The target was a Roadblock/LAMTOR2 domain-containing protein from the Asgard group.

Target sequence: MDYSVEREKKRVAAMFDPSFEELQGKLRQIMEEASALAAGIRAWMLLSKEGLPISSAVPQGLEEAEIAAMAASILGVADLAAERMDQGILEEILMTNEKGLMIMKSAGEKAILVLAASKGMKTGLLVYAANTAAEKIAPLL

Starting binder: HVSKKDRRAFEEIAQSLADGSSDAEVRARGRRYLRLYRRAVREGDQLLVQIAYINLWQLIEYDARQ

Backbone model:
């Protein structure tokens, strides 16, 4: 017997909500607009607080899932650290790396956004792009 | 509109992945995603239901290509 993933997916197709596809389109547009604000943005991901990818401009599959899980874990630990050091509410995480900059922050109560940028990009512009996207995303979720 | 039969059919496919994949990482993620899916259904969190559903299918598709 020759099983096909596509045949199984068709069998349970009623599980997919078409309005979710429309939401994903709106979220992608917001992230693409944020990326256009700053030419140095190389990749982005939107993920649930539980660490599941919602939409991204990274390769699909296990790599996307790994990045999402890591981002949620990093944000959760950073949030706890800020509380323990009496620093108040975490606003964002900025990572300066050998080859680039990354920012991670909450977009409302249900999502986390991640932007990755080239090394030469100004930190203030990256923060601005992330804040703009987060403000647009939060009311949609 | 999702019937009880369709929901059960999906959960059986996802459970089969979580229990039966030859890849330990796929099994671990499958179990975690299925727990999140079930919690989301129980709590009426339709956004998380759809997110978990899509991610479980991506994992199923990955496993089939191995």
């Amino acid at each position: 017997m020759d099983y096909s993933v596509e045949r199984e997916k068709k069998r349970v197709a009623a599980m997919f909500d078409p309005s979710f596809e429309e939401l994903q389109g709106k979220l992608r547009q917001i992230m693409e607009e944020a990326s256009a604000l700053a030419a140095g943005i190389r990749a982005w991901m939107l993920l649930s607080k539980e660490g599941l990818p919602i939409s991204s401009a990274v390769p699909q599959g296990l790599e996307e899932a790994e990045i999402a899980a890591m981002a949620a874990s990093i944000l959760g630990v950073a949030d706890l650290a800020a509380e323990r050091m009496d620093q108040g509410i975490l606003e964002e995480i900025l990572m300066t790396n050998e080859k680039g900059l990354m920012i991670m922050k909450s977009a409302g109560e249900k999502a986390i956004l991640v932007l990755a940028a080239s090394k030469g990009m100004k930190t203030g512009l990256l923060v601005y792009a992330a804040n703009t996207a987060a403000e647009k995303i939060a009311p949609l979720l | 509109h999702v019937s009880k039969k369709d929901r059960r059919a999906f959960e059986e496919i996802a459970q089969s992945l979580a229990d039966g994949s030859s890849d330990a990482e796929v099994r671990a993620r499958g179990r975690r995603y299925l727990r999140l899916y079930r919690r989301a259904v129980r709590e009426g969190d339709q956004l998380l239901v759809q997110i978990a559903y899509i991610n479980l299918w991506q994992l199923i598709e990955y496993d089939a290509r191995q």

None of these binders was made or tested, so every structure and outcome here is a computed prediction.

## Trial 1: Positions 6, 47 and 59

The starting binder received isoleucine in place of Asp6, phenylalanine in place of Leu47 and valine in place of Leu59. Predicted affinity fell. Ile6 settled against target Met15, but position 47 exchanged target Phe20 for target Ile54, possibly a poor trade. The starting binder remained the template, the best design so far.

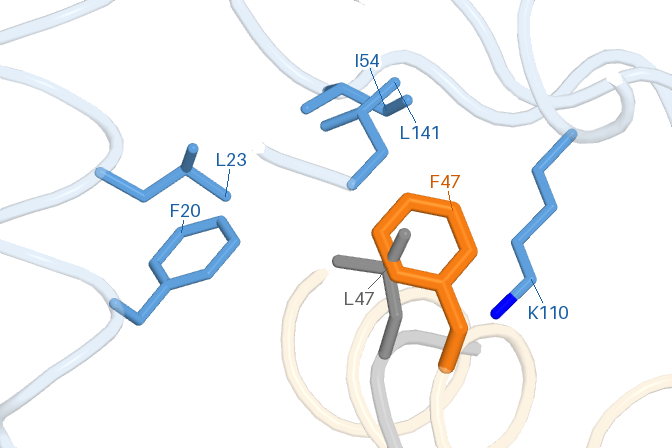
Phenylalanine (orange) in place of Leu47 (gray), with target Phe20, Ile54, Lys110 and Leu141 (blue). Here and below, any dashes link polar atoms that lie close in one sampled model; the text follows the consensus of the predictions, so the two can differ.

## Trial 2: Positions 39, 47 and 64

Lysine in place of Arg39, valine in place of Leu47 and isoleucine in place of Ala64 were predicted to be severely damaging. Lys39 lost arginine's salt bridge to target Glu50, and Val47 only grazed target Phe20 and Leu141. Both side chains may have been too short.

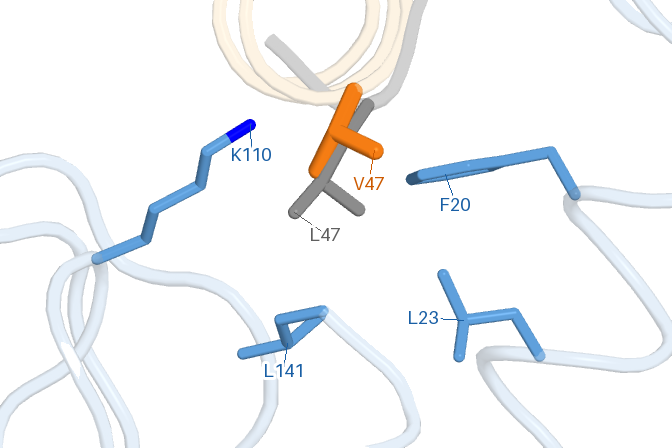
Valine in place of Leu47, with target Phe20, Lys110 and Leu141.

## Trial 3: Positions 4, 16 and 53

With proline in place of Lys4, arginine in place of Ser16 and methionine in place of Tyr53, predicted affinity rose, and this became the template. Pro4 made no lasting contact, Arg16 brushed target Met1, and Met53 kept tyrosine's partners, target Met15 and Phe16. Binder Arg29 gained a salt bridge to target Glu63, but no single substitution could be credited.

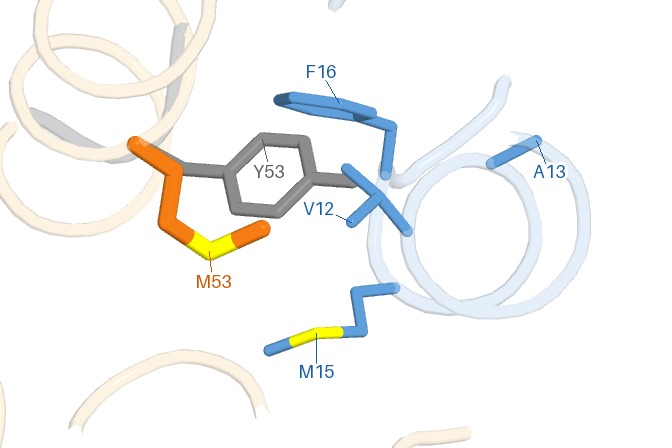
Methionine in place of Tyr53, with target Met15 and Phe16.

## Trial 4: Positions 16, 47 and 60

Leucine in place of Arg16, tyrosine in place of Leu47 and valine in place of Ile60 were computed to be unfavorable. Leu16 found target Tyr3, but Tyr47 kept only target Phe20, losing Lys110 and Leu141. A ring perhaps fitted this patch less well than leucine.

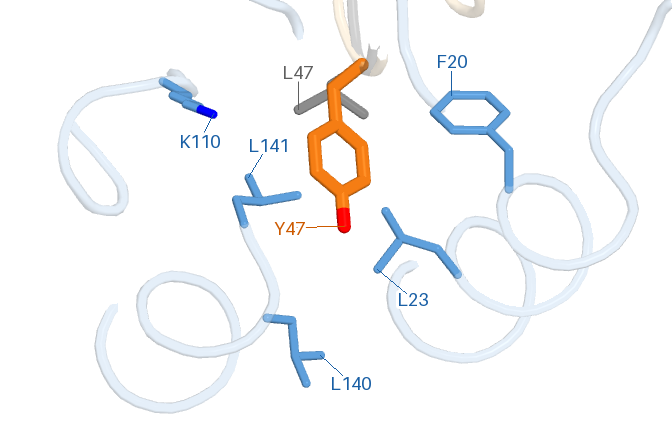
Tyrosine in place of Leu47, with target Phe20, Lys110 and Leu141.

## Trial 5: Position 36

Glutamate in place of Leu36 was expected to give a weaker binder. Both side chains lay against target Glu50 and Leu52, so the likely cost was a negative charge beside an acid and a hydrophobic residue. Binder Arg29 also lost its salt bridge.

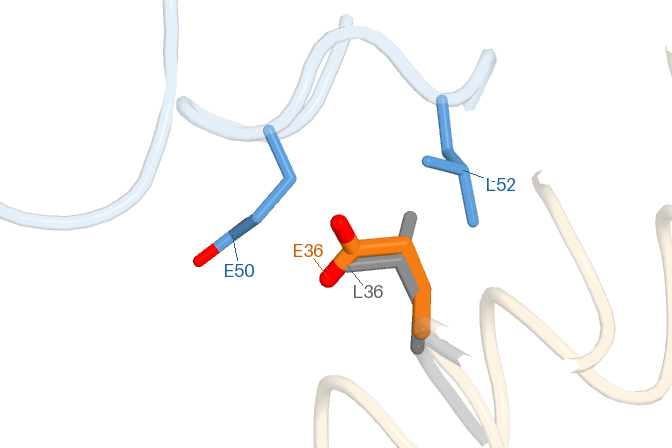
Glutamate in place of Leu36, with target Glu50 and Leu52.

## Trial 6: Position 48

Asparagine in place of Leu48 was predicted to be tolerated, though it was not carried forward. Leucine's packing against target Glu50 dwindled to a light touch, perhaps offset by a new salt bridge between binder Asp45 and target Lys110.

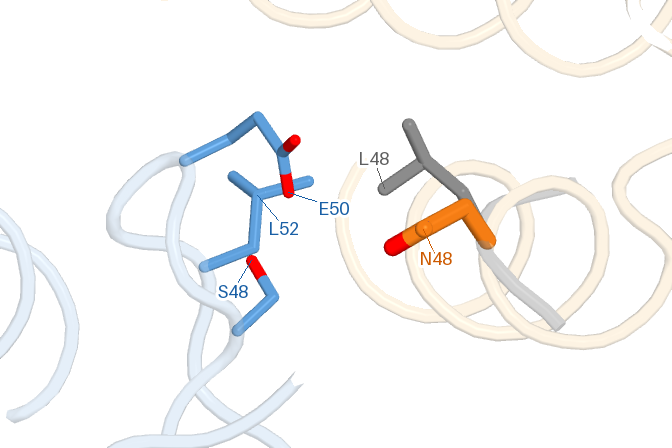
Asparagine in place of Leu48, with target Ser48 and Glu50.

## Trial 7: Positions 50, 51 and 63

The template received phenylalanine in place of Gln50, valine in place of Ile51 and lysine in place of Asp63. Predicted affinity dropped. Phenylalanine's side chain could not reproduce glutamine's hydrogen bond to the backbone of target Asp17, and the smaller Val51 no longer reached target Phe20. The binder also shifted on the target.

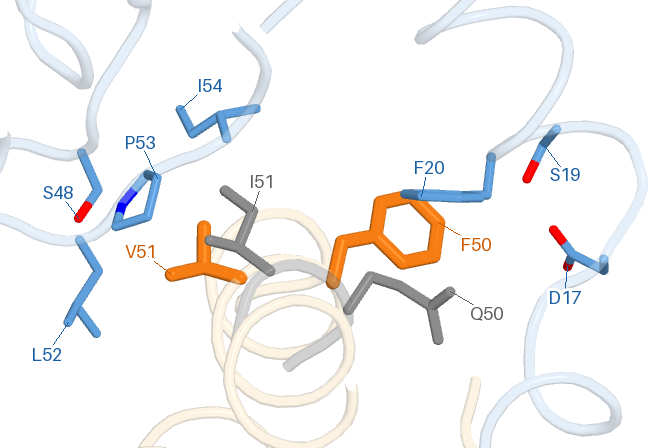
Valine in place of Ile51 and phenylalanine in place of Gln50, with target Asp17, Phe20 and Leu52.

## Trial 8: Positions 39, 45 and 48

Tyrosine in place of both Arg39 and Asp45, with glycine in place of Leu48, was predicted to be damaging. Tyr45 leaned on target Lys110, but positions 39 and 48 both let go of target Glu50. Flexible glycine may also have loosened the binder's third helix.

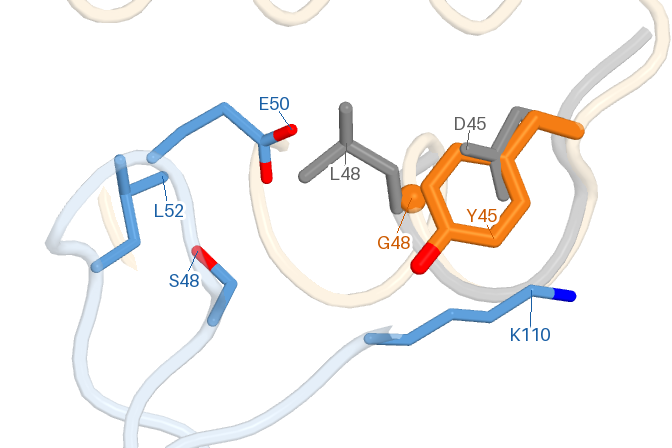
Glycine in place of Leu48 and tyrosine in place of Asp45, with target Glu50 and Lys110.

## Trial 9: Positions 36 and 60

With aspartate in place of Leu36 and serine in place of Ile60, predicted affinity fell sharply. Asp36 kept target Leu52 but lost Glu50, Ser60 gave up a faint contact with target Val5, and binder Arg29 lost its salt bridge. As in trial 5, an acid at position 36 seemed unwelcome, although serine may have shared the blame.

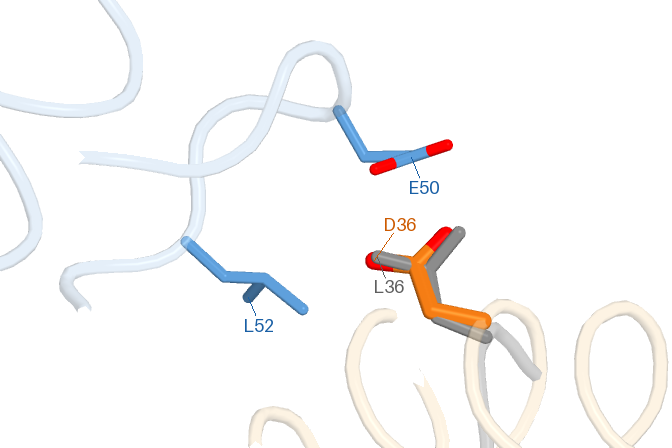
Aspartate in place of Leu36, with target Glu50 and Leu52.

## Trial 10: Positions 7, 29 and 45

Alanine in place of Arg7, glycine in place of Arg29 and serine in place of Asp45 were computed to be highly unfavorable. Positions 7 and 45 had only skimmed the target, whereas Arg29, in the second helix, had paired with target Glu63 and rested on Ala65. Glycine did neither, plausibly the main loss, and the binder changed position.

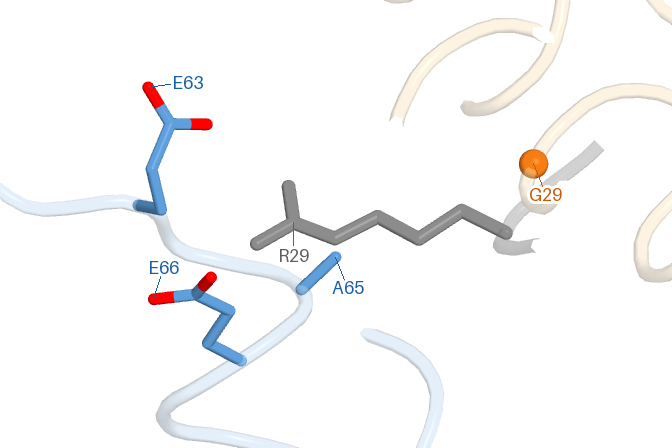
Glycine in place of Arg29, with target Glu63 and Ala65.

## Trial 11: Positions 55 and 57

Serine in place of Asn55 and glutamate in place of Trp57 left predicted affinity about level, and the template stood. Ser55 lost a hydrogen bond to the backbone of target Pro53, and Glu57 lacked tryptophan's packing along target Val5, Glu8, Lys9 and Val12. New salt bridges, from binder Glu12 and Arg16 to target Arg11 and Glu8 respectively, may have compensated.

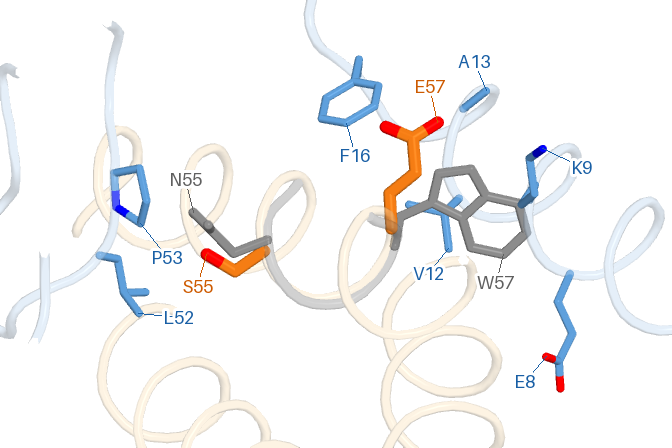
Glutamate in place of Trp57 and serine in place of Asn55, with target Lys9, Val12 and Pro53.

## Trial 12: Positions 16 and 20

A design with valine in place of Arg16 and tyrosine in place of Gly20, both in the first helix, was expected to be a weaker binder. Val16 sat more closely against target Met1, while Tyr20 found no stable partner. The cost may have come indirectly, as binder Arg29 parted from target Glu63.

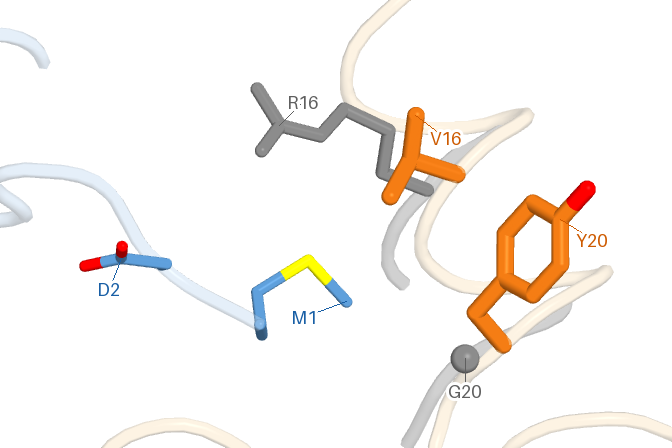
Valine in place of Arg16 and tyrosine in place of Gly20, with target Met1 and Asp2.

## Trial 13: Positions 6 and 54

Asparagine in place of Asp6 and leucine in place of Ile54 were predicted to be advantageous, and both entered the template. Leu54 kept target Phe16 and Phe20 and added the target's own Ile54, suggesting that its branching better suited this hydrophobic surface. Asn6 gave up a salt bridge to target Arg11, but binder Glu12 took it over, and binder Arg16 paired with target Glu8. Either substitution could have driven the gain.

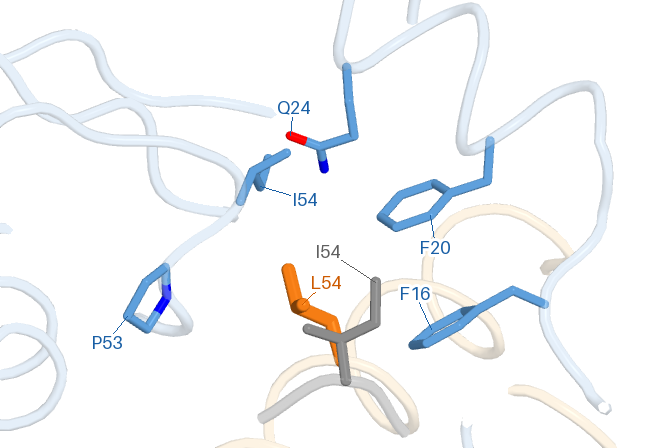
Leucine in place of binder Ile54, with target Phe16, Phe20 and Ile54.

## Trial 14: Positions 32, 54 and 61

Next came glutamine in place of Arg32, phenylalanine in place of Leu54 and tryptophan in place of Glu61. The combination was computed to be unfavorable. Gln32 lost a hydrogen bond to the backbone of target Glu50, Phe54 traded target Ile54 for Gln24, and Trp61 met target Val12 instead of pairing with Lys9. Any of these might have mattered.

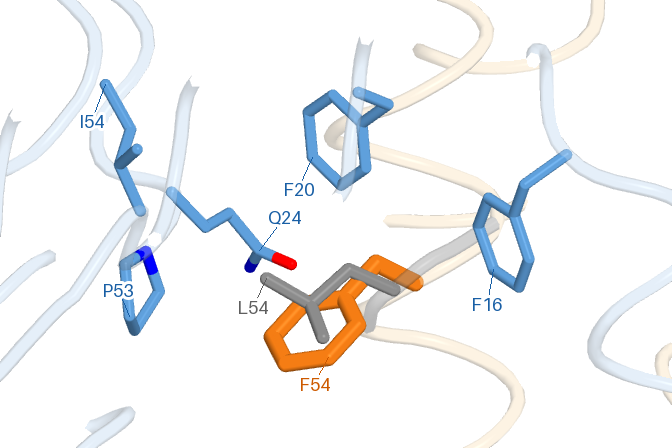
Phenylalanine in place of Leu54, with target Phe16, Phe20, Gln24 and Ile54.

## Trial 15: Position 58

Asparagine in place of Gln58 was computed to be neutral and was not kept. Glutamine had only marginal contact with target Glu64, so losing it apparently cost little.

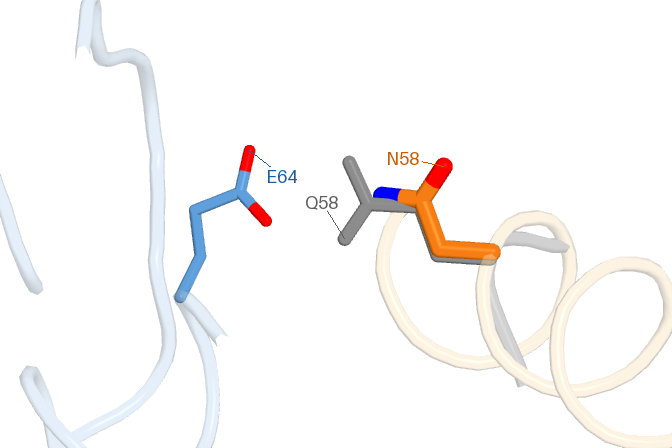
Asparagine in place of Gln58, with target Glu64.

## Trial 16: Positions 39 and 55

Asparagine in place of Arg39 and phenylalanine in place of Asn55 were expected to give a far weaker binder. The old residues had held target Glu50 by a salt bridge and the backbone of target Pro53 by a hydrogen bond. The variant could not be placed reliably on the target, leaving the structural cause uncertain.

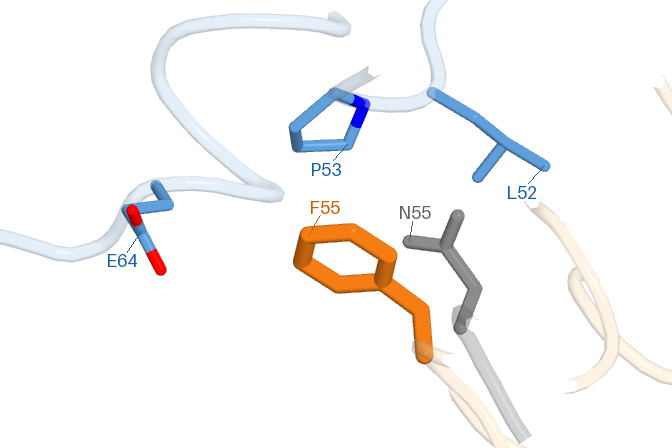
Phenylalanine in place of Asn55, with target Leu52, Pro53 and Glu64.

## Trial 17: Position 53

With tyrosine in place of Met53, predicted affinity rose, and the substitution was kept. Both residues lay against target Met15 and Phe16, but the ring may have covered them better, and binder Leu56 now reached target Val12. This reversal suggested that trial 3 owed its gain to the other substitutions, although the template had changed in between.

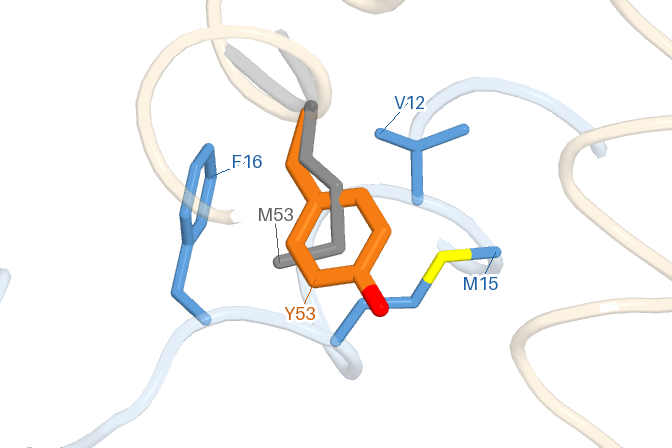
Tyrosine in place of Met53, with target Val12, Met15 and Phe16.

## What the predictions favored

Trial 17 gave the best design, expected to be a far stronger binder than the start. It carried proline in place of Lys4, asparagine in place of Asp6, arginine in place of Ser16 and leucine in place of Ile54.

Final binder: HVSPKNRRAFEEIAQRLADGSSDAEVRARGRRYLRLYRRAVREGDQLLVQIAYLNLWQLIEYDARQ

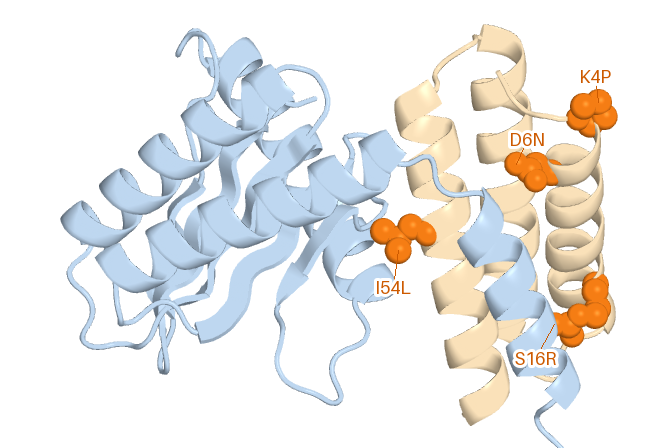
The final complex, with the target pale blue, the binder pale orange and side chains that differ from the start as orange spheres.

The predictions favored a closely fitted hydrophobic face on the binder's third helix, with Leu47, Ile51 and Leu54 around target Phe20, and Tyr53 on target Met15 and Phe16. In the second helix, they favored leucine at 36, flanked by arginines at 32 and 39 for target Glu50, with another arginine at 29 for target Glu63. Binder Gln50 added a backbone hydrogen bond, while Glu12, Arg16 and Glu61 complemented charges on the target's first helix. Positions 48 and 58 accepted asparagine, and even Trp57 was replaceable in one combination.

The clearest thing to avoid was an acid at binder position 36. Designs also fared worse with valine or an aromatic ring at 47, phenylalanine at 50, 54 or 55, or the loss of Arg29, Arg32 or Arg39, though these were only tried alongside other substitutions.